The target was a DUF3263 domain-containing protein from Microbacterium.

Target sequence: MAELKAPALLDFEARWGHHTGAKELAIMDDLDMRPARYYQLLTRAARSLDGIAHDPMTCRRVRDETATAA

Starting antibody Fv, with the heavy chain (HC) and light chain (LC) each numbered sequentially: VH: QVQLQQPGAELVKPGASVKLSCKASGYDFLDSGMNWVKQRPGQGLEWIGNIFPLLNVINYNERFKSKATLTVDTSSSTAYMQLSSLTSDDSAVYYCARLIVKDKNSVYWGQGTLVTVSA VL: EIVMTQAAPSVPVTPGESVSISCRSSKSVVYSKGKSALYWFLQRPGQSPQLLIYRASNRASGVPDRFSGSGSGTAFTLRISRVEAEDVGVYYCLQIPEATITFGAGTKLELK

Co-folded model of the target and the binder:
Amino acid sequence: MAELKAPALLDFEARWGHHTGAKELAIMDDLDMRPARYYQLLTRAARSLDGIAHDPMTCRRVRDETATAA
Amino acid sequence: QVQLQQPGAELVKPGASVKLSCKASGYDFLDSGMNWVKQRPGQGLEWIGNIFPLLNVINYNERFKSKATLTVDTSSSTAYMQLSSLTSDDSAVYYCARLIVKDKNSVYWGQGTLVTVSA
Amino acid sequence: EIVMTQAAPSVPVTPGESVSISCRSSKSVVYSKGKSALYWFLQRPGQSPQLLIYRASNRASGVPDRFSGSGSGTAFTLRISRVEAEDVGVYYCLQIPEATITFGAGTKLELK
């Protein structure tokens, strides 16, 4: 499966939001990827120019959440 | 082979707390959420909450938010649930489980811990 | 929170009969592209629950083909053809698409 681009990752994140069992299922089933890989790509997308241009509010939330978890 | 190991029983006094363990093996502990489920004798299954070790994110059933506290120790691949202010209503079997399934090989249950609250 | 309703608390059955067990949800459990995050578990006496059906209609590994699931959205059915003595236990439906995971109250399959 080709790797998802920042706009698509951020659209998925905006739809699903906070990590739940439902989101974990959707990551594995709809995106065909492991949750750990999803969050690696999402963290990169939320800091990218393309990502911020696409959905700046979702990018901010992701950056805030990953900074707190660090 | 995936295994979720739980102690068989805990006898506790009213008003006390107990910390239940669930040791996981046979899969990547960080990459899957751990669920906790309550079953009182002769009753159905109630979901208490889950914890996602990768993110340390916790979701609670609102009915259990003031009763249960979920944690993990990633170095030992062990999930914990602490139950506080125990009463006889808390006497039940408590399971840990991987419930989130994409396909037929992703669901595993522990054997359950019987918690008995007795004066 | 999605409420899962299994209207029949028990179903008496004679071995060899076919039975259906119903599960309804208070809201749609569709999570993507018409797929329903609806699961069926069997709990035999003294045992942990066991997965039978995932995503409404797919049999889990090792589950005999006399078990089948159907339905979508809010109404679901587990069918057991030619019931055997080993099928006795409590059948639960489970939904995942919301943050709170919920079970139905269970339907006990009993031999007459």

Every structure and outcome here came from computational prediction, and none was measured in a laboratory.

## Mutant 1: LC P97S

LC P97S was predicted to be advantageous. In CDR-L3, proline and serine both only grazed target A22, so the contacts did not explain the gain. Removing the proline ring may have let the loop settle more comfortably. This mutant became the working design.

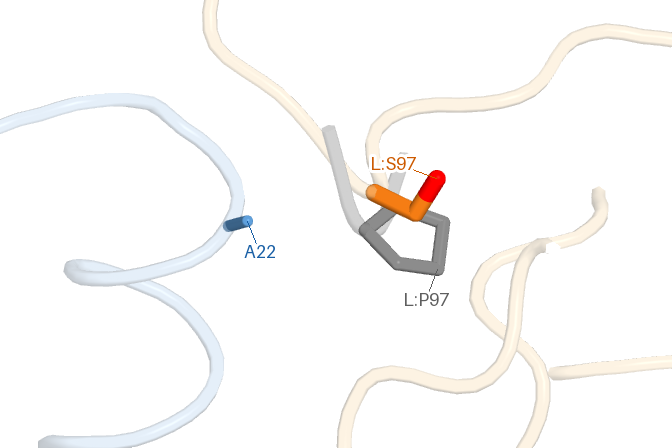
LC P97S beside target A22, with the old side chain in gray, the new one in orange and target residues in blue, as in all the close-ups. In every panel, a dashed line is a polar contact in that particular model; some don't hold up in repeat predictions, and the text doesn't count them.

## Mutant 2: HC D31G + HC G33D + HC I100F

This combination was predicted to be tolerated. In CDR-H1, glycine at HC 31 gave up a salt bridge to target R34 and a hydrogen bond to the A36 backbone. HC D33 kept the backbone hydrogen bond to target E24 but brought two negative charges together. In CDR-H3, HC F100 still touched target G21 and E24 but lost L25. New contacts elsewhere, from HC V57 to target H18 and LC K33 to target D30, may have compensated. The working design was unchanged.

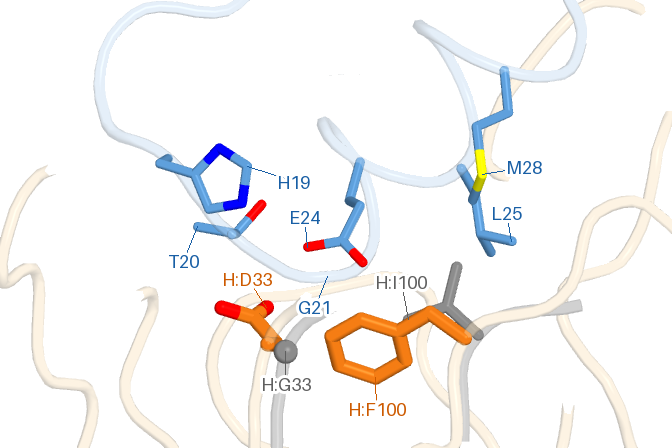
HC I100F and HC G33D with target H19, T20, G21, E24, L25 and M28.

## Mutant 3: HC G33T

For HC G33T, the prediction was advantageous. Glycine had bonded to target E24 through its backbone alone, whereas threonine kept that bond and added one from its side chain. A small hydroxyl-bearing residue can engage a carboxylate without charge repulsion, which may explain the gain. The replacement was carried forward.

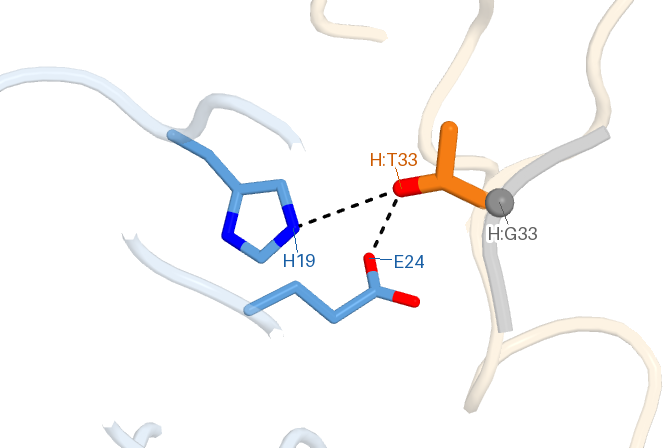
HC G33T with target H19 and E24.

## Mutant 4: LC S97M

LC S97M was predicted to be damaging. Methionine reached beyond target A22 to W16 and T20 but only brushed all three. LC I96 gained a backbone hydrogen bond with target A22, while HC N59 lost its bond to the target H19 backbone. The longer side chain may have shifted the interface without finding a pocket, and serine was retained.

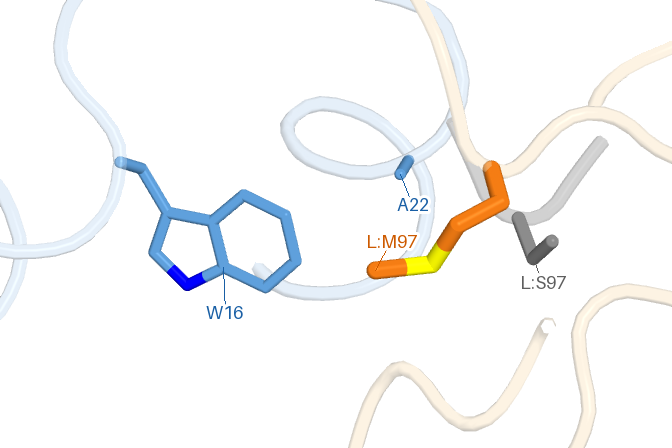
LC S97M with target W16 and A22.

## Mutant 5: HC F52I

HC F52I was predicted to be severely damaging. In the working design, this CDR-H2 phenylalanine lay against target H19, P35 and Y39, and isoleucine kept only H19. HC T33 also lost its backbone bond to target E24, and new LC contacts with target G21 and A22 did not make up the difference. A broad aromatic face probably spanned these three target rings in a way that a branched aliphatic group could not. Phenylalanine stayed.

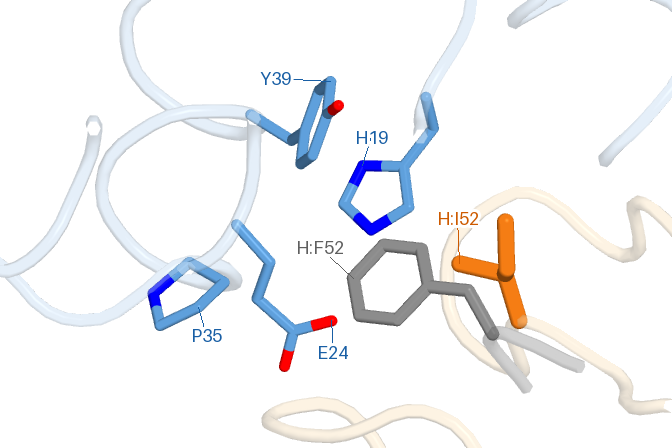
HC F52I with target H19, E24, P35 and Y39.

## Mutant 6: HC D28N + HC T33Y + HC I100V

Together, these replacements were predicted to be strongly damaging. Neutralizing HC D28 in CDR-H1 removed its salt bridge to target R34. HC Y33 abandoned threonine's bonds to target E24, instead meeting H19 and T20 and bonding to the H19 backbone, which HC N59 no longer held. HC V100 touched target E24 and L25 but not G21. A bulky ring at HC 33 was a plausible cause, though this mutant could not separate the effects. It was set aside.

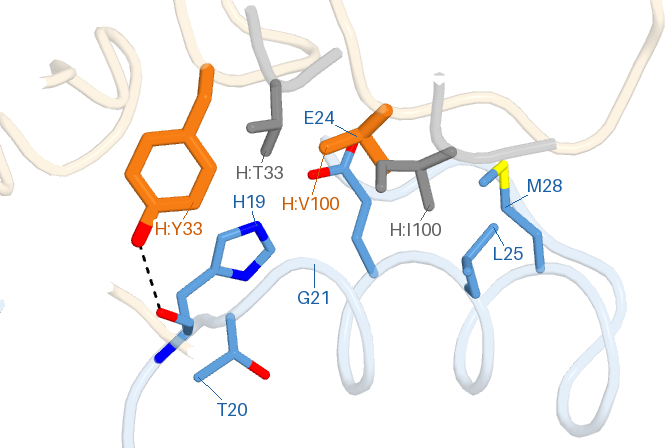
HC I100V and HC T33Y with target H19, T20, G21, E24, L25 and M28.

## Mutant 7: HC I100V

On its own, HC I100V was predicted to be tolerated. Valine covered the same helical patch as isoleucine, target G21, E24 and L25, so the extra carbon seemed dispensable. This pointed to the other two replacements as the likelier problem in mutant 6. The working design kept isoleucine.

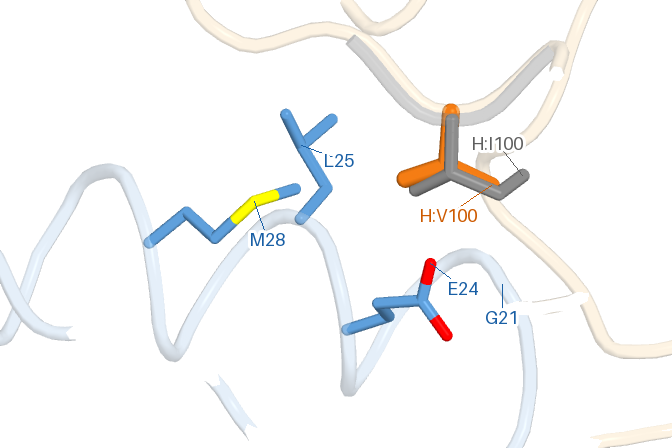
HC I100V with target G21, E24, L25 and M28.

## Mutant 8: LC K33R

LC K33R came out as tolerated in the prediction. Neither basic side chain at this CDR-L1 position held a lasting contact with the target, so the swap had little to act on. Nearby, LC K35 lost some close contact with target D29 at no evident cost. The replacement was not adopted.

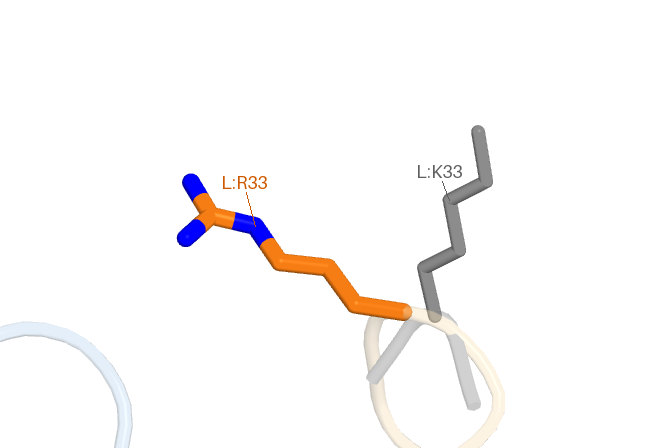
LC K33R, with no target residue near enough to be drawn.

## Mutant 9: HC V57H + HC I100V + LC I101E

This trio was predicted to be advantageous. In CDR-H2, HC V57 had simply rested against target H19. Histidine, which can both donate and accept hydrogen bonds, bonded to target H18, E65 and the H19 backbone, and neighboring HC I58 gained a backbone bond to H18. HC V100 added target M28 to its patch, while LC 101 in CDR-L3 went from no stable contact to a light touch on target G21.

Since HC I100V alone had been neutral, the gain probably involved one or both of the others, but neither was isolated. All three entered the working design.

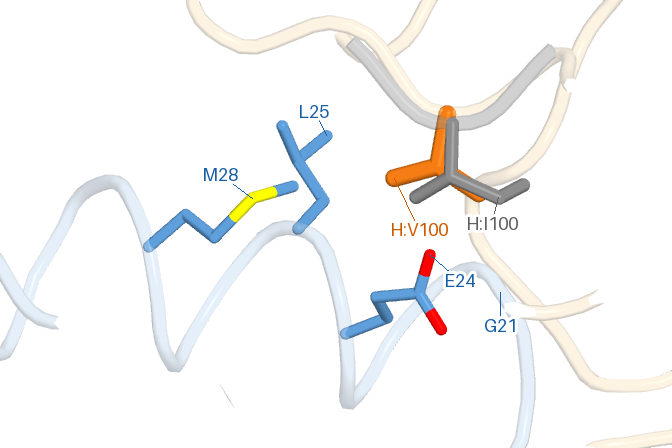
HC I100V with target G21, E24, L25 and M28.

## Mutant 10: LC Y31R

LC Y31R was predicted to be tolerated. The CDR-L1 tyrosine had leaned on target L25 and D29 and hydrogen-bonded to D29. Arginine might have been expected to pair with that aspartate, but it lay against target W16 instead, and LC K35 lost its own salt bridge to D29. The contacts did not clearly explain why these losses cost so little. Tyrosine was kept.

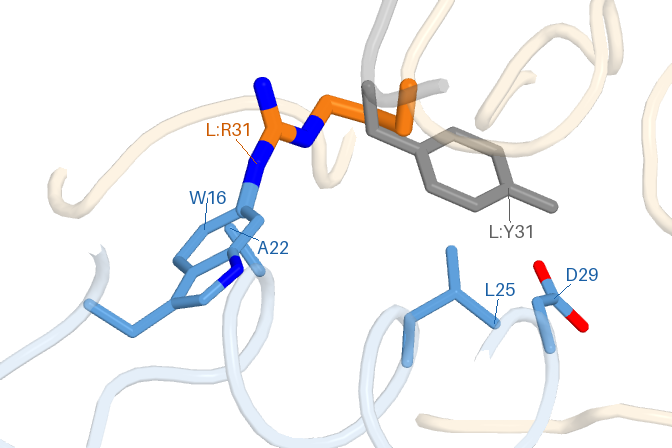
LC Y31R with target W16, A22, L25 and D29.

## Mutant 11: HC H57S

The prediction for HC H57S was that it would be tolerated. Serine lost histidine's hydrogen bonds and only skimmed target H18 and H19, while HC T33 picked up a bond to target H19. The histidine network therefore seemed less important than it had looked. The working design did not change.

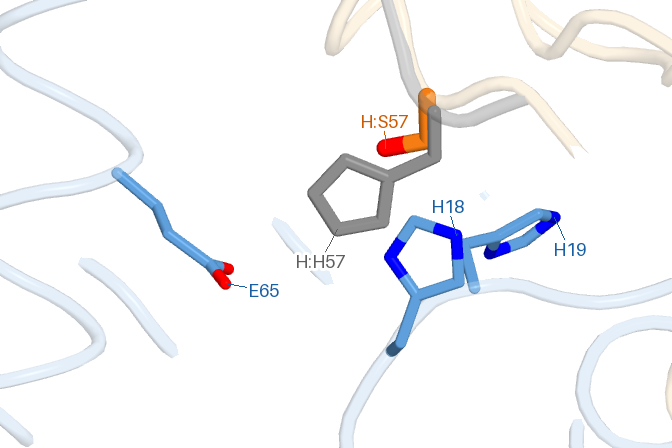
HC H57S with target H18, H19 and E65.

## Mutant 12: HC T33H

HC T33H was predicted to be damaging. In the working design, threonine sat against target E24 and bonded to it through the backbone. Histidine kept both interactions, added a side-chain bond to E24 and reached target T20 and the H19 backbone, so lost contacts could not explain the result. As with tyrosine in mutant 6, a ring may have been too bulky here. Threonine remained.

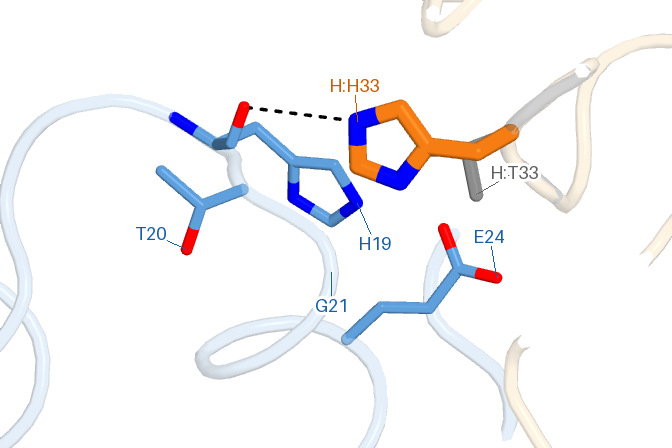
HC T33H with target H19, T20, G21 and E24.

## Mutant 13: LC S32T

LC S32T was predicted to be tolerated. Threonine preserved the hydroxyl group and the hydrogen bond from CDR-L1 to target D30, and it fitted more closely against that residue. However, LC K35 lost its salt bridge to target D30, and these changes may have canceled out. Serine stayed in place.

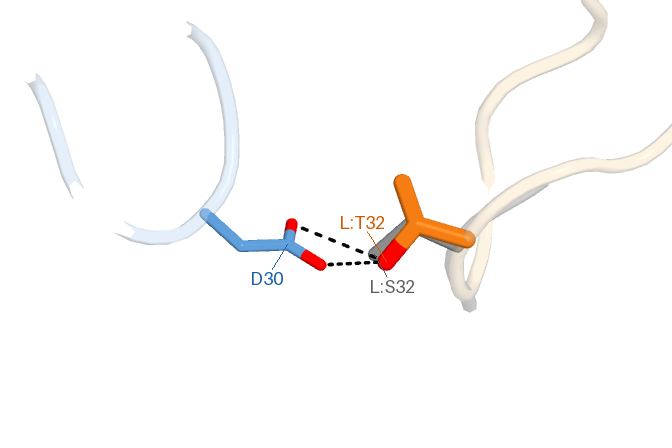
LC S32T with target D30.

## Mutant 14: HC H57A

Replacing HC H57 with alanine, HC H57A, was predicted to be tolerated. Alanine lost the bonds to target H18, H19 and E65, keeping only glancing contact with the two histidines. Having no polar side chain, it strengthened the inference that histidine's hydrogen bonds were dispensable. The advantage of mutant 9 may instead have come from removing valine here, from LC E101, or from the combination. Histidine was retained.

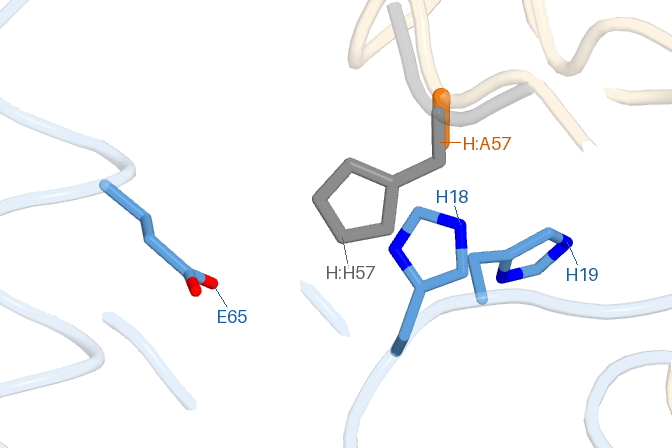
HC H57A with target H18, H19 and E65.

## Mutant 15: HC D31H + HC V101Y + LC I96L

The combined replacements were predicted to be tolerated. HC H31 lost the salt bridge to target R34 and the bond to the A36 backbone, settling against P35 and A36 instead. In CDR-H3, HC Y101 made only marginal contact with target L25, as valine had, and in CDR-L3, LC L96 preserved isoleucine's hydrophobic contact with L25. As in mutant 2, the HC 31 salt bridge appeared expendable, at least alongside other changes. None was carried forward.

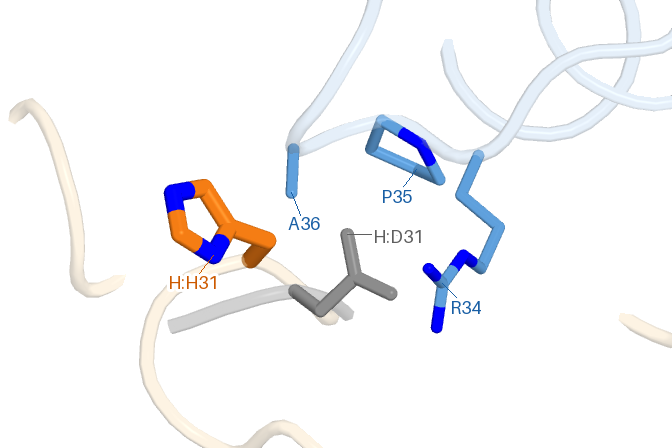
HC D31H with target R34, P35 and A36.

## What the predictions favored

The best design was mutant 9, which carried HC G33T + HC V57H + HC I100V + LC P97S + LC I101E. It was predicted to be far better than the starting antibody, with a confidently modeled interface.

Final sequence: VH: QVQLQQPGAELVKPGASVKLSCKASGYDFLDSTMNWVKQRPGQGLEWIGNIFPLLNHINYNERFKSKATLTVDTSSSTAYMQLSSLTSDDSAVYYCARLVVKDKNSVYWGQGTLVTVSA VL: EIVMTQAAPSVPVTPGESVSISCRSSKSVVYSKGKSALYWFLQRPGQSPQLLIYRASNRASGVPDRFSGSGSGTAFTLRISRVEAEDVGVYYCLQISEATETFGAGTKLELK

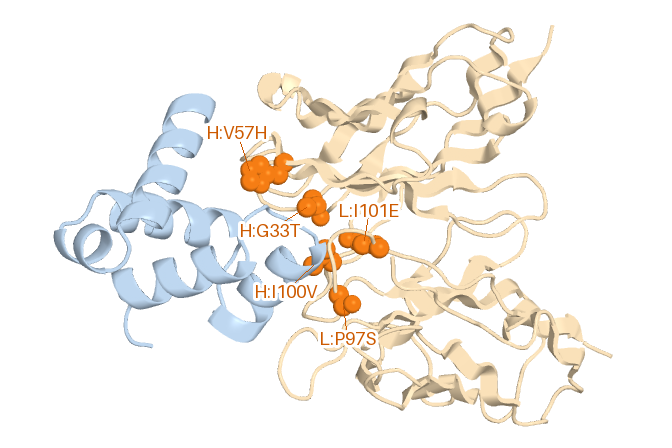
The whole final complex, with the target in pale blue, the antibody in pale orange and the side chains that differ from the start as orange spheres.

The predictions most clearly favored an aromatic side chain at HC 52, spanning target H19, P35 and Y39, and a small polar threonine at HC 33, beside target E24. Serine was preferred to proline or methionine at LC 97. A compact hydrophobic residue, isoleucine or valine, sufficed at HC 100 over target G21, E24 and L25.

Around this core, HC L54 and L55 covered target Y39, and HC N59 bonded to target H18 and H19. HC K102 and LC K35 supplied positive charge for the acidic patch of target D29, D30 and D32. These positions were never varied, so their value was inferred from contacts alone. Hydroxyl groups at LC 31 and 32 also met that patch, but both positions accepted a replacement, as did HC 31 and HC 57.

The predictions argued against trading the HC 52 ring for a branched side chain, putting a ring at HC 33, or placing a long side chain at LC 97, even when such a replacement added contacts.